# A nanobody against ribonuclease P from Panagrolaimidae

Target sequence: MSPKAKEHGLRELTVKLEFEKEPKDRVNMETFKSIISAAYIYVFGQIVPSYKIGYFDEQSRKGTVITNAQHLNLLWAALSIYGNHFGQKIAFHYFSIKEE

Starting nanobody: QVQLVESGGGLVQAGGSLRLSCAASGSVDNFRGMGWYRQAPGKQRELVAAILSPGDIVYADSVKGRFTLSRDNAKNTVYLQMNSLKPEDTAVYYCNVQMSNDYWGQGTQVTVSS

The two are predicted to dock like this:
């Protein structure tokens, strides 16, 4: 539910990171950051448009990504499309959007 | 398996239009994203436009308002209508379907002369 976001200011998108098969290595903040960076490279060929990581909770695997309202659809496109992280099948599930 | 075949590329003057088509052989009903990427010489491949399941369409900022993505489910085909073309749009355009695997077409060249 991203197309109705207000055009100005920052938005914080809350998502849950899920794996088809439970990974052997710890899934922490660095994992979350790396996967999102890879999604941007896959979809845009670069880490643009800009974003920041808010938080990542290791137990729930929920985290947040912050970007300008005008870029929210592109952020969600990258996360929606990216599903194979170096052979590991993943998905981001959308939860909410809030104004910063 | 899914095979993707692009068509409709070519040479066009700035301000002109082209319509790209991508026909899929096989089912794409479980797609996460379906649309077009482009790659200019010396640059990374970048998203142009995609339909996200279940139906939202996203455009790169550089093409928004000029390009229109559409789908004909009966023909299992995606179209990219490209209007007001600029020399900066010159690239190989690739059809892509992201499902459990990534499927890519072979690419079709679009060249926009000034």
């Amino acid at each position: 539910m991203s197309p109705k976001a207000k055009e100005h200011g920052l938005r914080e998108l809350t998502v849950k990171l899920e794996f088809e098969k439970e990974p052997k290595d710890r899934v922490n903040m660095e994992t979350f950051k790396s996967i999102i960076s890879a999604a941007y490279i896959y979809v845009f060929g670069q880490i643009v448009p800009s974003y920041k990581i808010g938080y990542f909770d290791e137990q729930s695997r929920k985290g947040t990504v912050i970007t300008n309202a005008q870029h929210l659809n592109l952020l969600w496109a990258a996360l929606s499309i990216y599903g194979n992280h170096f052979g590991q099948k993943i998905a981001f599930h959308y939860f909410s959007i809030k104004e910063e | 398996q899914v095979q993707l075949v692009e068509s409709g590329g070519g040479l066009v003057q700035a301000g002109g239009s082209l319509r790209l088509s991508c026909a899929a052989s096989g089912s794409v009903d479980n797609f996460r994203g379906m649309g077009w990427y482009r790659q200019a010489p010396g640059k990374q491949r970048e998203l142009v436009a995609a339909i996200l399941s279940p139906g939202d369409i996203v455009y790169a900022d550089s093409v928004k308002g000029r390009f229109t993505l559409s789908r004909d489910n009966a023909k299992n085909t995606v179209y990219l209508q490209m209007n007001s073309l600029k020399p900066e749009d010159t690239a190989v355009y690739y059809c892509n379907v992201q499902m459990s695997n990534d499927y890519w077409g072979q690419g079709t060249q679009v060249t926009v002369s000034s």

The site on this ribonuclease P protein centered on two helical stretches, one bearing Y42 to F44 and the other N73 to I81. The nanobody's framework residues Y37, Q44 and L47 lay against target V43 to G45, while CDR2 covered target A77 and its neighbors. CDR3 reached target Y42, and CDR1 reached target S80.

Numbering is sequential along each chain, not an antibody scheme, and all mutations were in the nanobody. Binding was never measured; every structure and outcome here came from a prediction model.

## CDR2 and its neighbors

The first variant changed A to I at position 50 and L to V at position 52. A50 had grazed target I81, and L52 had rested on A77 and I81. Taken together, the mutations appeared to strongly disfavor predicted binding. No reliable pose emerged. Crowding at 50 or a shorter reach at 52 could have been responsible.

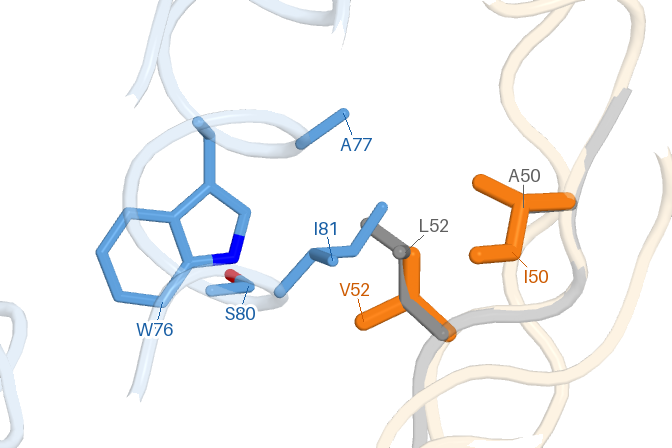
A to I at 50 and L to V at 52, overlaid on the earlier pose near target A77 and I81, with old side chains gray, new ones orange and target residues blue. Only one of the repeated predictions is pictured each time, with dashes for its possible hydrogen bonds; some don't hold up in repeat predictions, and the text doesn't count them.

L to V at position 52 was next paired with D to L at position 102, where aspartate had hydrogen-bonded to target Y42. Of the two designs, the working design, still the starting sequence, was the far better predicted binder. The variant could not be placed with confidence. Valine may have covered less of target A77 and I81, and leucine's side chain could not hydrogen-bond.

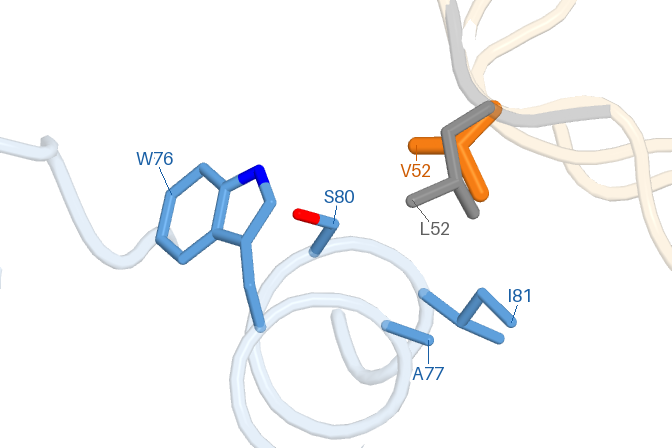
L to V at 52, overlaid on the earlier pose near target W76, A77, S80 and I81.

Another variant combined A to Q at position 50 with Y to F at position 59. The old residues had only brushed target I81 and L74, respectively. The model marked this as probably a much worse binder and gave no dependable pose. Position 50 may have had little spare room, though the lost hydroxyl at 59 could also have mattered.

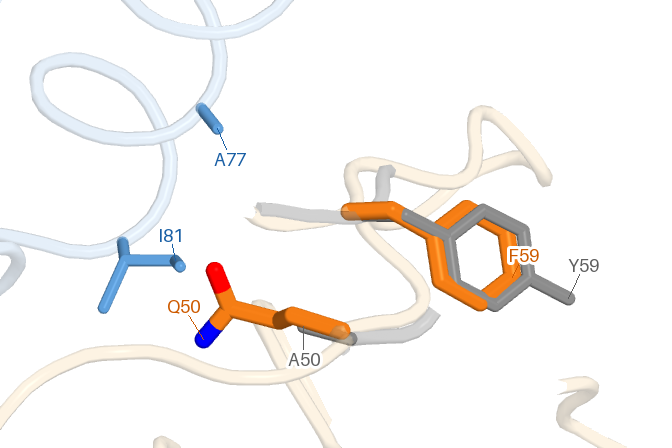
A to Q at 50 and Y to F at 59, overlaid on the earlier pose with target A77 and I81.

Next came V to I at position 28 and D to P at position 56, where neither residue had steadily touched the target. Predicted association was favored over the working design, and both mutations were carried forward. P56 settled against target N73 and W76, and nanobody R32 gained a hydrogen bond to the backbone of I81. I28 made no steady contact. Proline may have stiffened CDR2 while adding a compact contact, but its effect was not isolated.

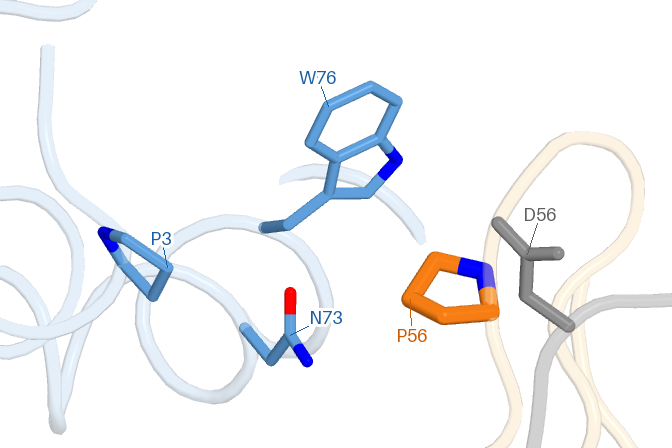
D to P at 56, with target P3, N73 and W76.

P to R at position 56 then replaced the ring lying against target N73 and W76. This form was expected to grip the target far less tightly, and its pose was unresolved. A long, charged side chain probably fitted poorly here and gave up proline's backbone restraint.

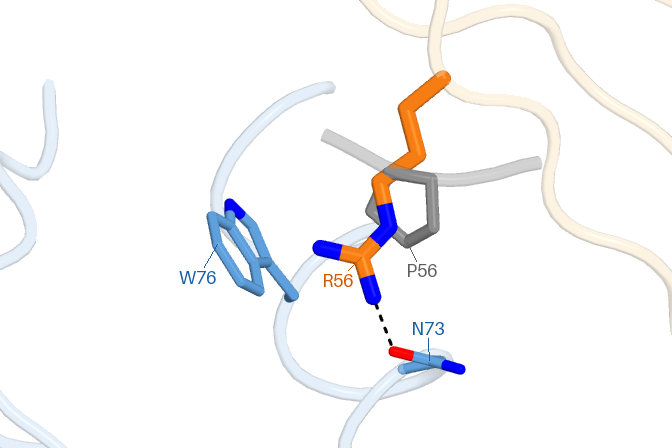
P to R at 56, with target N73 and W76.

P to K at position 54 replaced a proline that had skimmed target W76. On its own, the mutation appeared to favor predicted binding, and it joined the working design. The backbone of K54 hydrogen-bonded to W76, although nanobody L52 lost a contact with that residue. Proline lacks a backbone NH, so removing it may have mattered more than adding a charge.

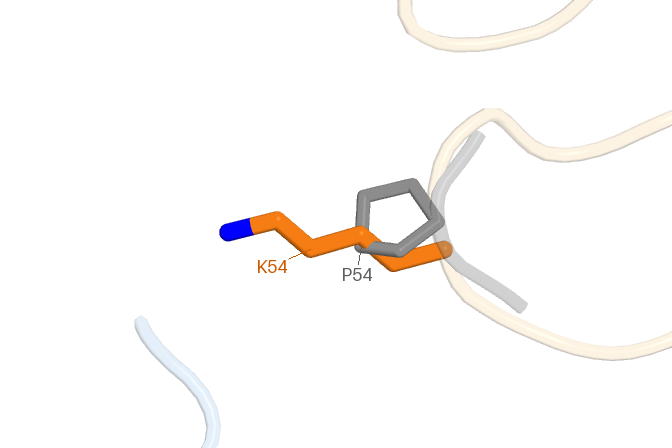
P to K at 54, with no target residue near enough to be drawn.

## CDR3 and the contacts with Y42 and N73

D to N at position 102 altered the hydrogen-bond partner of target Y42. Between this variant and the working design, the latter was the better predicted binder. N102 kept the bond, so the contacts alone did not explain the decline. A charged carboxylate may simply have accepted the tyrosine's hydroxyl more strongly than an amide did.

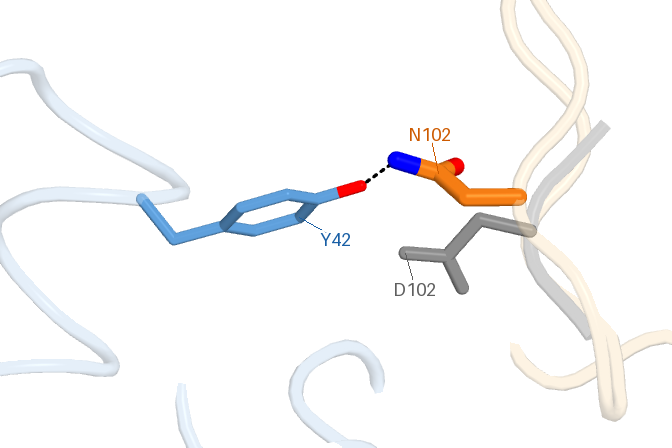
D to N at 102, with target Y42.

P to L at position 56 came with N to M at position 96. P56 had rested on target N73, and N96 had lightly touched Y42. The prediction was a much worse binder, without a trustworthy pose. Like arginine, leucine may have been a poor substitute for proline's ring, though M96 could have contributed.

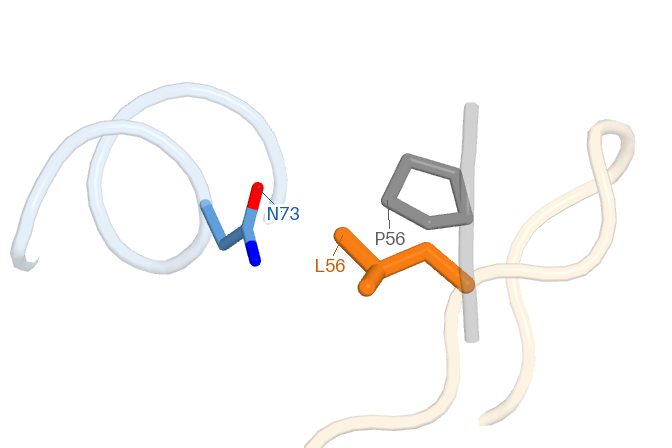
P to L at 56, with target N73.

V to T at position 58 was combined with D to L at position 102. V58 had lain against target N73 and A77, and D102 had bonded to Y42. Modelled association was heavily disfavored relative to the working design, and no pose was convincing. Threonine put a hydroxyl into a contact that probably preferred carbon, while leucine removed a polar partner. Either could have sufficed.

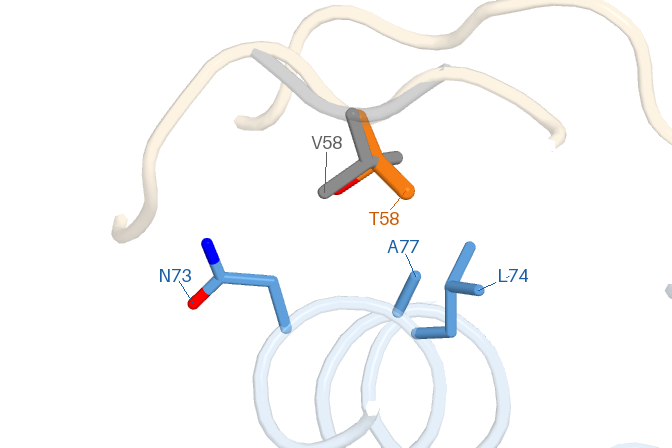
V to T at 58, overlaid on the earlier pose near target N73, L74 and A77.

N to A at position 96 and N to V at position 101 replaced residues in marginal contact with target Y42 and K89, respectively. This form was predicted to hold the target more tightly, and it became the working design. Neither new residue touched the target steadily, leaving the gain unexplained by contacts. CDR3 may have adopted a more suitable shape.

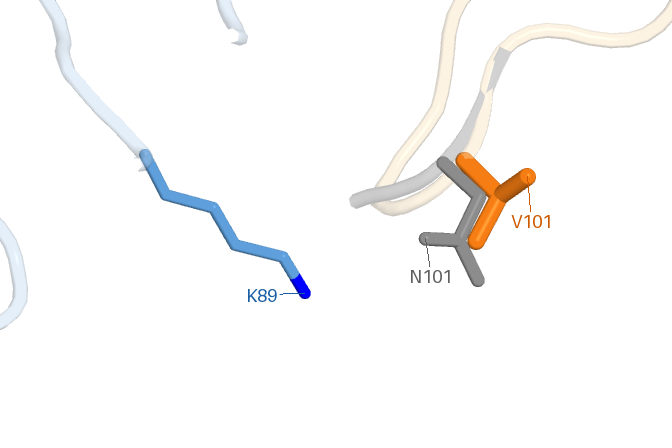
N to V at 101, with target K89.

## The target helix from N73 to I81

P to I at position 56 and V to T at position 58 changed two residues resting on target N73, with V58 also covering A77. Together they appeared to weaken predicted binding sharply, and the model found no secure pose. Losing proline's restraint and adding polarity at 58 were both plausible causes.

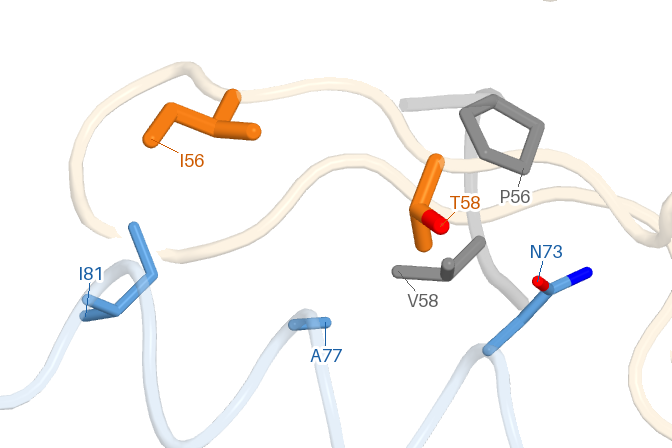
P to I at 56 and V to T at 58, with target N73, A77 and I81.

G to S at position 33 accompanied K to V at position 54. G33 had grazed target I81, and the K54 backbone had bonded to W76. Neither the variant nor the working design was the clearly better predicted binder, so the working design stayed. S33 pressed against I81, while nanobody Y37 lost its contact with target V43. V54 preserved the backbone bond, suggesting that lysine's side chain was dispensable.

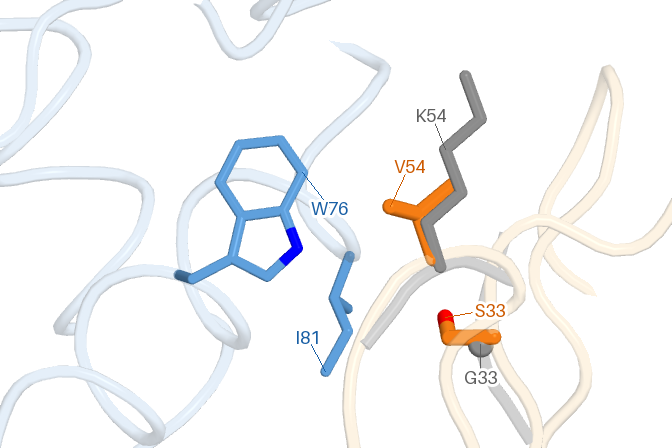
G to S at 33 and K to V at 54, with target W76 and I81.

R to E at position 32 was paired with L to I at position 52. R32 had hydrogen-bonded to the backbone of target S80 and I81, and L52 had covered A77 and I81. This was probably a far worse binder by prediction, with no credible pose. Glutamate cannot donate to backbone carbonyls as arginine can, and isoleucine's branching may have spoiled the fit.

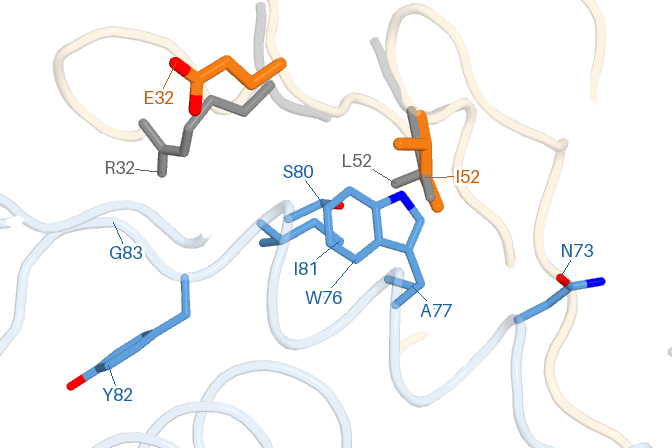
R to E at 32 and L to I at 52, overlaid on the earlier pose near target A77, S80 and I81.

## Around target I81 and Y42

Q to R at position 98 came with S to I at position 100. Q98 had leaned on target I81, and S100 had brushed K89. Computed association was far less favorable than for the working design. Yet R98 hydrogen-bonded to the side chain and backbone of target Y42, I100 lay against K89, and nanobody Y37 bonded to the V43 backbone. Meanwhile, nanobody R32 traded its bonds to S80 and I81 for one to I90, and Q44 left target G45. The new contacts may have come at the cost of more valuable ones.

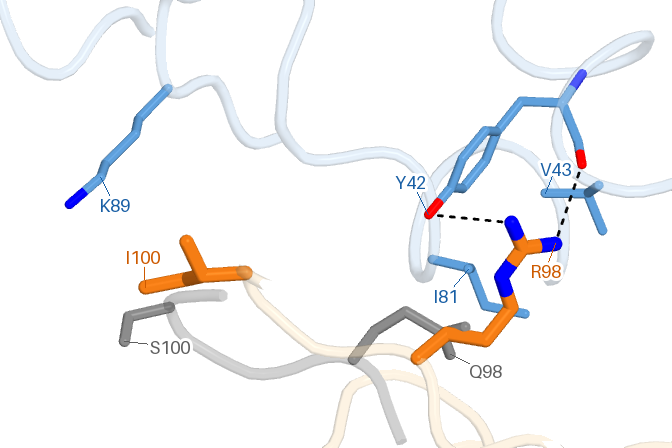
Q to R at 98 and S to I at 100, with target Y42, V43, I81 and K89.

A to E at position 50 and L to F at position 52 enlarged two residues at target I81, which A50 had skimmed and L52 had covered along with A77. This form was expected to grip much less tightly. The nanobody shifted to a different pose, with E50 bonded to target S34 and F52 against S34, S37 and A38. The original site may have been unable to accommodate the added bulk or charge.

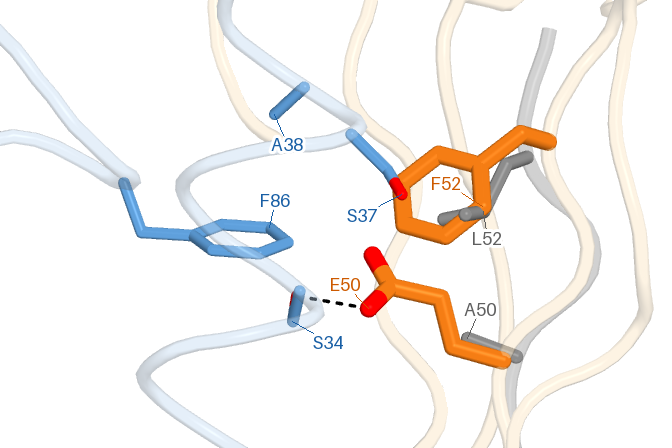
A to E at 50 and L to F at 52, with the old binder overlaid on the new pose near target S34, S37, A38 and F86.

D to I at position 102 replaced the aspartate bonded to target Y42. Taken alone, it appeared to strongly disfavor predicted binding, and no reliable pose remained. Together with the milder decline for asparagine, this suggested that the position needed a hydrogen-bond acceptor, preferably charged.

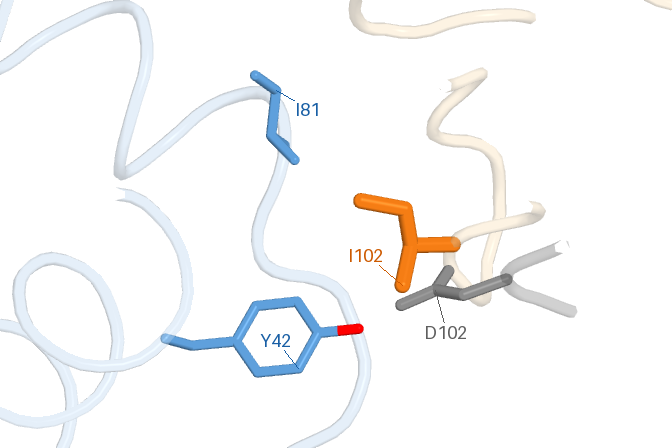
D to I at 102, with target Y42 and I81.

## The whole interface

The best design overall carried I28, K54, P56, A96 and V101. It had a confidently modelled interface and was predicted to bind far better than the starting nanobody.

Final nanobody: QVQLVESGGGLVQAGGSLRLSCAASGSIDNFRGMGWYRQAPGKQRELVAAILSKGPIVYADSVKGRFTLSRDNAKNTVYLQMNSLKPEDTAVYYCAVQMSVDYWGQGTQVTVSS

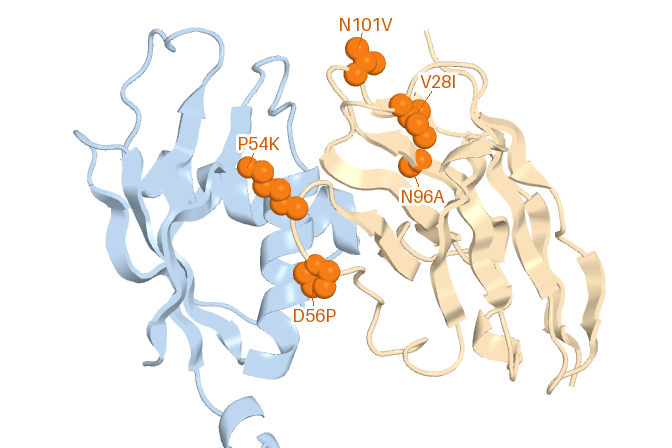
The final complex, with the target pale blue, the nanobody pale orange and side chains that differ from the start as orange spheres.

The predictions favored aspartate at 102 facing target Y42, proline at 56 against N73, and a non-proline residue at 54 whose backbone could bond to W76. They also favored keeping leucine at 52 and valine at 58 over target A77, alanine at 50 and glutamine at 98 beside I81, and arginine at 32 bonded to the S80 and I81 backbone. Those five assignments were less certain, because they were only tested in paired mutations. Nanobody Y37, Q44, R45 and L47 held target V43 to G45, with D61 bonded to H71 and W104 against Y42, but none was varied.

The predictions argued against hydrophobic side chains at 102, larger ones at 50 or 56, reshaping L52, and new CDR3 contacts that came at the expense of R32's backbone bonds.